User: The target is the DNA polymerase beta-like N-terminal domain-containing protein from Planctomycetota: MDNRTIAYRLLEVAHSLEAEHASLYRIQAYRRAAQTVLGLDQPVEAIVALSGRKTLKELPGIGPKLSVKIEKLVRTGEIATLVVGG

The starting nanobody, numbered sequentially, is: QVQLVESGGSLVQPGGSLRLSCAASGRSSLGSLNGWFRQAPGKEREFVAAIDSSAGTINYADSAKGRFTLSRDNTKNTVYLQMNSLKPDDTAVYYCAAIVVTTTGGRTSFKIYWGQGTQVTVSS

This is the structural model for those sequences.
């Protein structure tokens, strides 16, 4: 999974949170993480494979909680989003 | 600075075996921060196997499980990928990678070093 795809998936979560009227803090956390991912000159998949969450959680805008979600997204293709009725 | 040199790529028949080597030179050891990726013609580079430094385990891609074994010789700064039961779908350029993580003044930065690659061809 390339960095553009990872960033797109993070922005989809931000959009779903915005549609559900989640806090601006939560919405901006996903947006900031997507910006960080797009700004990297190395594949997040390689970072995850080589260093796991250790490096991810230290990146700007990617804290411990988002590092778990991004690692799962890269390893499984799944990211926890808000339940959308259907 | 880290330099990685892969070797061991060759032409082999289906069902054959190869052992790839990745030797590191320069500043530091391969440690627990290295792995193997591959890229077939017309495909994206994909993960094969790596040492996961945060868990202290070795992780394999589903396509490699049961057939490939990653091992390390810290005394030689060398990582090996033993590939058994090779299939035509394993044909690719295999890349060694290492990540170096630095924390300075509370800020974390990283660099991934890639080797030049070694060609593995599995064909009759």
């Amino acid at each position: 999974m390339d960095n553009r795809t990872i960033a797109y998936r993070l922005l989809e979560v931000a959009h779903s949170l915005e549609a559900e009227h989640a806090s601006l803090y939560r919405i901006q956390a996903y947006r900031r993480a997507a910006q960080t991912v797009l700004g990297l000159d190395q594949p997040v998949e390689a970072i995850v494979a080589l260093s796991g969450r250790k490096t991810l959680k230290e990146l700007p805008g990617i804290g411990p909680k988002l590092s778990v979600k991004i690692e799962k997204l890269v390893r499984t293709g799944e990211i926890a989003t808000l339940v959308v009725g259907g | 600075q880290v330099q990685l040199v892969e070797s061991g790529g060759s032409l082999v028949q289906p069902g054959g075996s190869l052992r790839l080597s990745c030797a590191a030179s320069g500043r530091s050891s391969l440690g627990s921060l290295n792995g193997w990726f591959r890229q077939a013609p017309g495909k994206e580079r994909e993960f094969v196997a790596a040492i996961d430094s945060s868990a202290g385990t070795i992780n394999y891609a589903d396509s490699a499980k049961g057939r490939f074994t990653l091992s390390r010789d810290n005394t030689k700064n060398t990582v090996y990928l033993q590939m058994n039961s090779l299939k035509p779908d394993d044909t690719a350029v295999y890349y060694c990678a290492a990540i170096v993580v630095t924390t300075t003044g509370g800020r974390t930065s990283f660099k991934i070093y890639w080797g030049q690659g070694t060609q593995v061809t599995v064909s009759s």

Model: All structures and binding effects here are computed from models rather than measured.

User: Is binding up, down or flat after A55D and F110I?

Model: Far up, by prediction. In CDR2, D55 forms a salt bridge with target K54 where alanine had no steady contact, and binder D52 bridges to that lysine too. In CDR3, the smaller I110 keeps phenylalanine's contacts with target I47, T55 and L59 but gives up L40 and Q42. Either substitution could be responsible, and both carry forward.

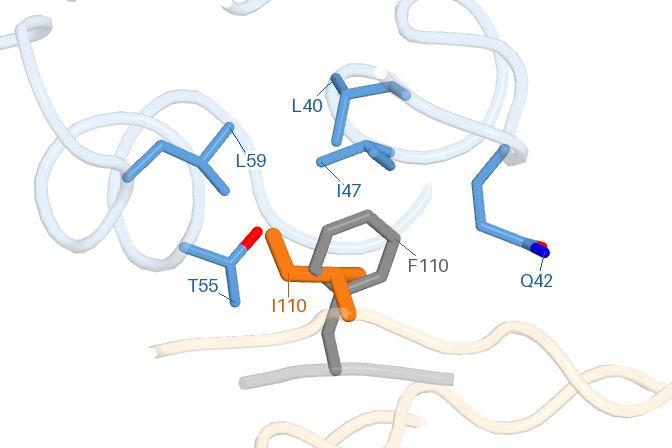
F110I beside target L40, Q42, I47, T55 and L59, with the old side chain gray, the new one orange and target residues blue. These views use one predicted model apiece and draw its polar contacts as dashes; the discussion ignores those that don't recur across predictions.

User: Say what V100P, S109T and K111R do to the interaction.

Model: They are predicted to loosen it greatly. Of these CDR3 residues, only K111 reached the target with any regularity, grazing Q42, yet the variant has no reliable pose. Proline may distort the loop, though contacts cannot settle that.

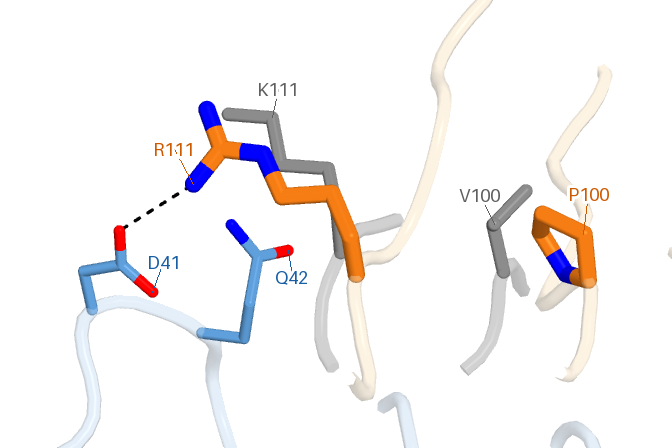
K111R and V100P with target D41 and Q42.

User: Would L33Y, N34A and T108V be worth keeping?

Model: Yes, modelled binding improves. In CDR1, L33 met only target S51, whereas tyrosine's broad ring also reaches K54 and T55, a plausible source of the gain. A34, like asparagine, just brushes target L50. V108 in CDR3 still rests against target E58 but loses threonine's hydrogen bond to its backbone. All three join the best design so far.

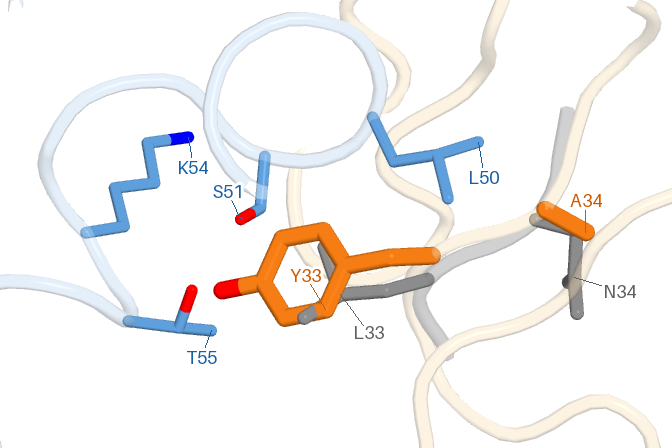
L33Y and N34A with target L50, S51, K54 and T55.

User: Is binding preserved with Y33L and K111N?

Model: No, it is predicted to fall sharply. Leucine holds none of tyrosine's contacts with target S51, K54 and T55, and the salt bridge from binder D55 disappears. N111 grazes target Q42 just as lysine did, so losing the ring seems the likelier cause.

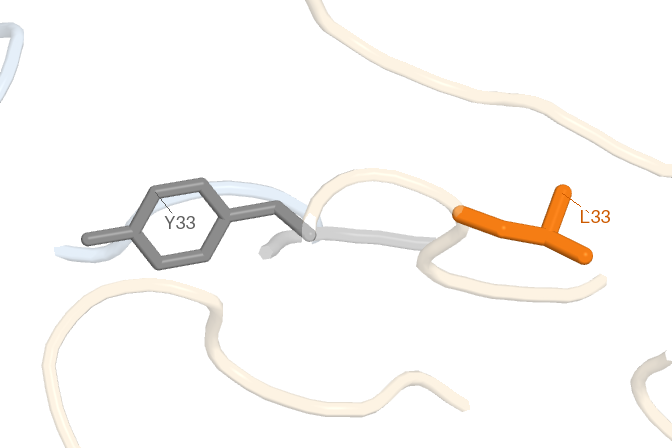
Y33L, with the old binder laid onto the new pose and no target residue close enough to draw.

User: What do I99V and V108N do to affinity?

Model: They raise predicted affinity. In CDR3, the shorter V99 stays against target L50 but leaves I47. N108 replaces valine's packing on target E58 with a hydrogen bond to its backbone, a natural role for an amide. Binder V101 also gains target E58, and I110 gains target L56, suggesting a better seated loop. Both substitutions carry forward.

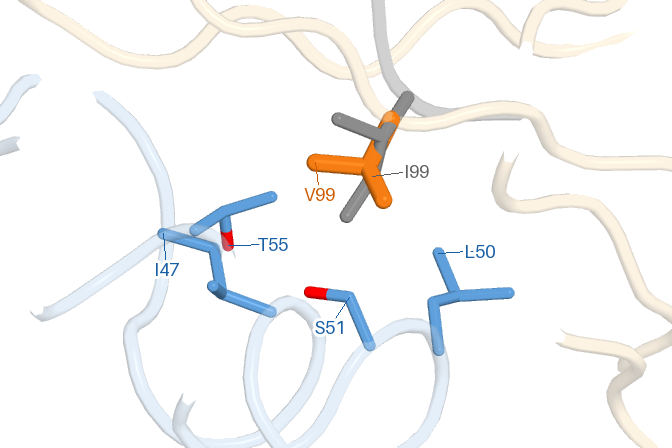
I99V with target I47, L50, S51 and T55.

User: Up, down or flat after Y33F, S109G and I112L?

Model: Down, in the prediction. F33 keeps tyrosine's three target partners, and G109 loses only a faint touch on target L40. In CDR3, I112 lay against target Q42, A46 and I47, while leucine meets Q42 and P43 instead. Leaving that nonpolar helix surface may be the cost, although the missing hydroxyl or a floppier loop could contribute.

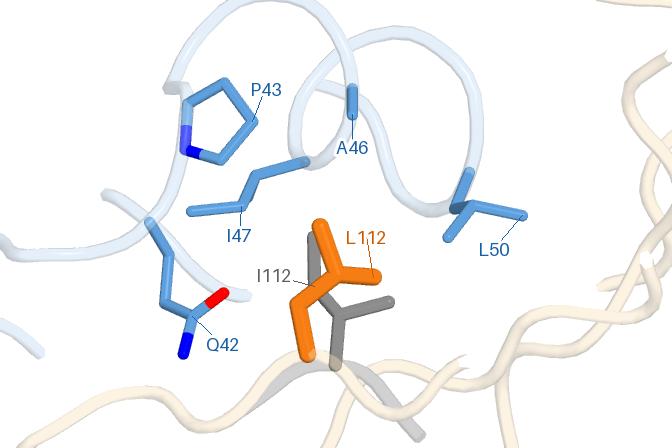
I112L with target Q42, P43, A46, I47 and L50.

User: What happens to the interaction with N108D, I110R and I112V?

Model: It is predicted to loosen drastically, with no dependable pose. Arginine brings charge to a position that sat among target I47, T55, L56 and L59, a mostly nonpolar patch. Aspartate puts a negative charge where asparagine bonded to target E58, and valine shortens residue 112. Any of these could hurt.

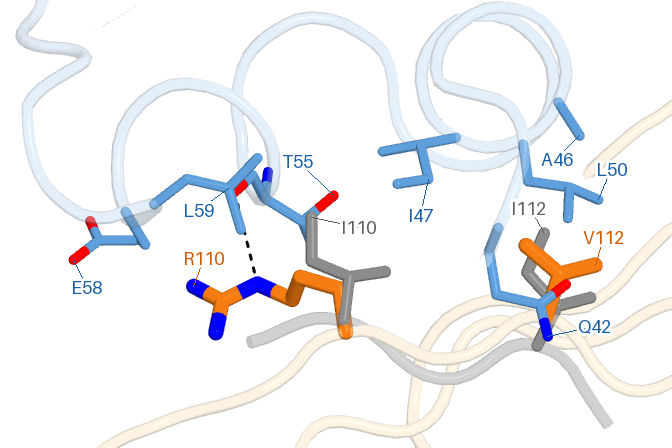
I110R and I112V with target Q42, A46, I47, L50, T55, E58 and L59.

User: Are R107V and I112W worth adopting?

Model: No, computed binding declines steeply. R107 in CDR3 lay against target P60, which valine hardly reaches. W112 keeps isoleucine's partners and adds target L50, but binder A97 loses L50 and I110 loses target L56. The bulky ring may displace its neighbours.

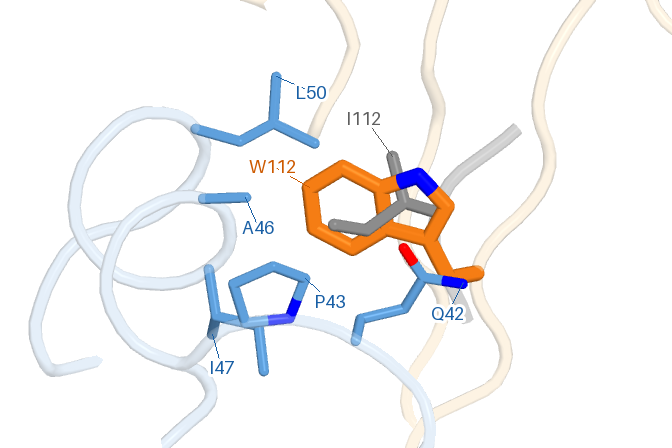
I112W with target Q42, P43, A46, I47 and L50.

User: Does binding survive G35N and D55I?

Model: It is greatly reduced in the model. N35 in CDR1 hydrogen-bonds to the backbone of target L50, which glycine only skimmed. I55 cannot keep the salt bridge to target K54 and meets R53 instead. The pose shifts, pulling framework F37 and F47 off target A46 and A49, so the new bond apparently fails to offset the losses.

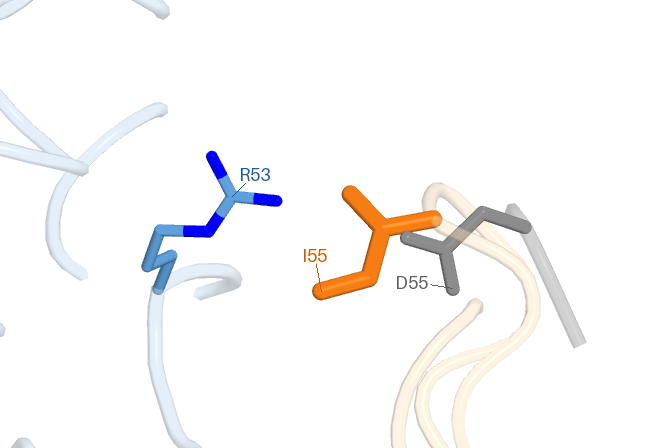
D55I with target R53, the old binder laid onto the new pose.

User: How do A50V and I112W affect affinity?

Model: They reduce predicted affinity severely, leaving no convincing pose. Binder A50 in CDR2 fitted against target L50, and I112 against target Q42, A46 and I47. Tryptophan still allowed a pose alongside R107V, so crowding by V50 may add to the trouble here.

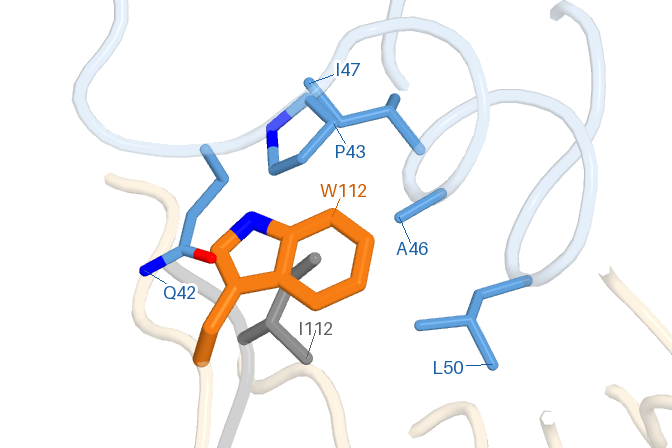
I112W with target Q42, P43, A46, I47 and L50.

User: Which way does binding go after S54R and I112L?

Model: Far down, by prediction. Binder S54 in CDR2 brushed target K54, while arginine finds no lasting partner and may be repelled by that lysine. L112 again trades target A46 and I47 for P43, and binder D52 again loses its packing against target K54.

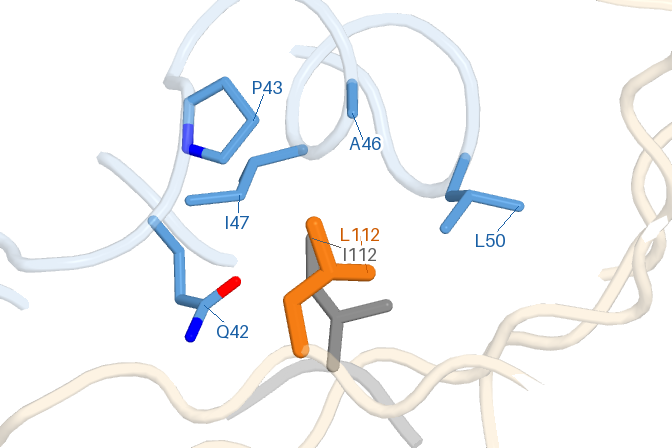
I112L with target Q42, P43, A46, I47 and L50.

User: Say what N108T and I110Y do to the interaction.

Model: They loosen the modelled interaction considerably. T108 loses the hydrogen bond to the backbone of target E58. Y110 keeps target T55 and L59 and gains E58, but leaves I47 and L56, suggesting that the ring fits this nonpolar patch less well. Threonine made that bond in an earlier design, so its loss may depend on the neighbouring residues.

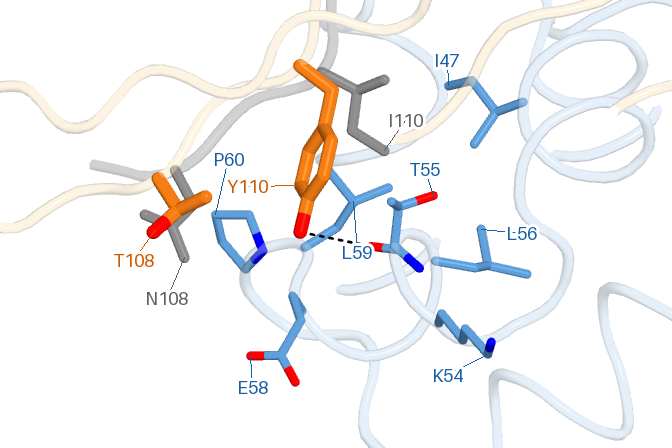
I110Y and N108T with target I47, K54, T55, L56, E58, L59 and P60.

User: Would Y33Q, D55Q and V101H be worth keeping?

Model: No, predicted binding drops heavily. Q33 hydrogen-bonds to target S51 but no longer covers K54 and T55. Neutral Q55 gives up the salt bridge to target K54, and H101 loses valine's hold on target T55 and E58. With so much lost together, no single substitution can take the blame.

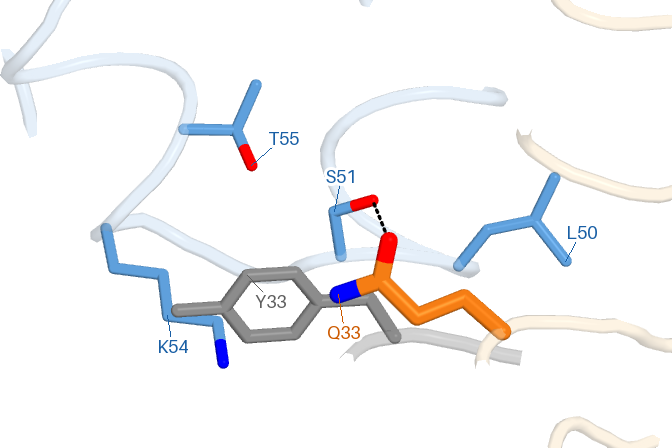
Y33Q with target L50, S51, K54 and T55.

User: Is binding preserved with Y33W and I112V?

Model: No, it is predicted to weaken. W33 retains target S51 and T55 but misses K54. The shorter V112 keeps target Q42 while losing A46 and I47. Framework W114 gains contacts with target Q42 and A46, seemingly too little to compensate.

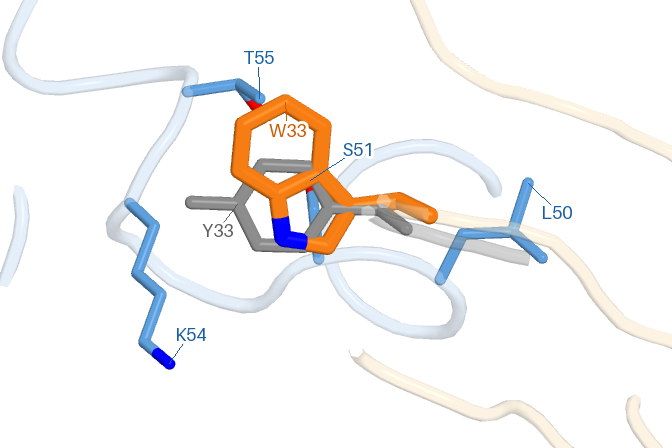
Y33W with target L50, S51, K54 and T55.

User: What do A50I and A97G do to affinity?

Model: They lower expected affinity greatly, and no trustworthy pose emerges. Both binder alanines, in CDR2 and CDR3, touched target L50. Isoleucine may crowd that leucine, as valine may have, while glycine removes a supporting methyl group.

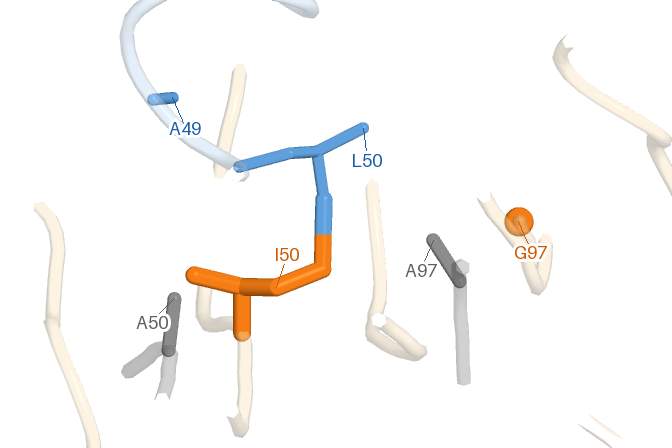
A50I and A97G with target A49 and L50.

User: Up, down or flat after G35S and I110V?

Model: Far down in the prediction, without a reliable pose. Serine adds a side chain where G35 skimmed target L50, and valine shortens the residue that spanned target I47, T55, L56 and L59. Crowding or lost packing is plausible, but the contacts cannot tell which.

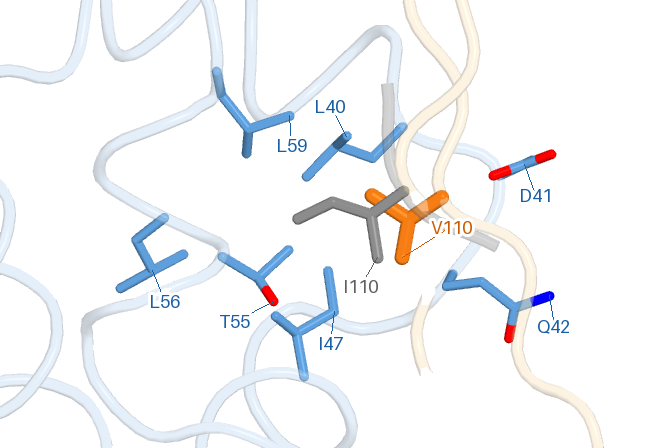
I110V with target L40, D41, Q42, I47, T55, L56 and L59.

User: Which design is best overall, and what does this target want?

Model: The best carries L33Y, N34A, A55D, I99V, T108N and F110I, and is predicted to bind far better than the start, with a confidently modelled interface: QVQLVESGGSLVQPGGSLRLSCAASGRSSLGSYAGWFRQAPGKEREFVAAIDSSDGTINYADSAKGRFTLSRDNTKNTVYLQMNSLKPDDTAVYYCAAVVVTTTGGRNSIKIYWGQGTQVTVSS

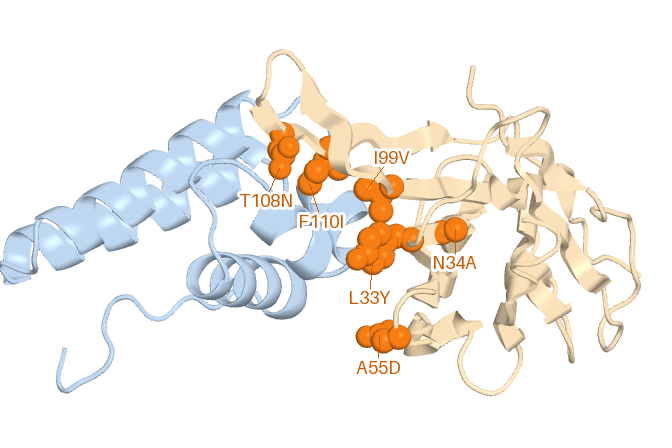
The final complex, with the target pale blue, the binder pale orange and side chains that differ from the start as orange spheres.

Because substitutions came in groups, individual preferences are inferences. The predictions favor surrounding target L50 with small nonpolar binder residues, A50, A97 and V99, leaving G35 bare and framework F37 and F47 against the same helix. Target K54 suits the paired negative charges of binder D52 and D55, with Y33 lying across target S51, K54 and T55.

In CDR3, they favor isoleucine at 110 for target I47, T55, L56 and L59, and at 112 for target Q42, A46 and I47. Binder V101 supplies nonpolar packing on target T55 and E58, N108 a hydrogen bond to the E58 backbone, and R107 a long side chain against target P60.

They disfavor extra bulk at binder 35 or 50, positive charge at 54, loss of the acid at 55, and the tested replacements for Y33, I110 and I112.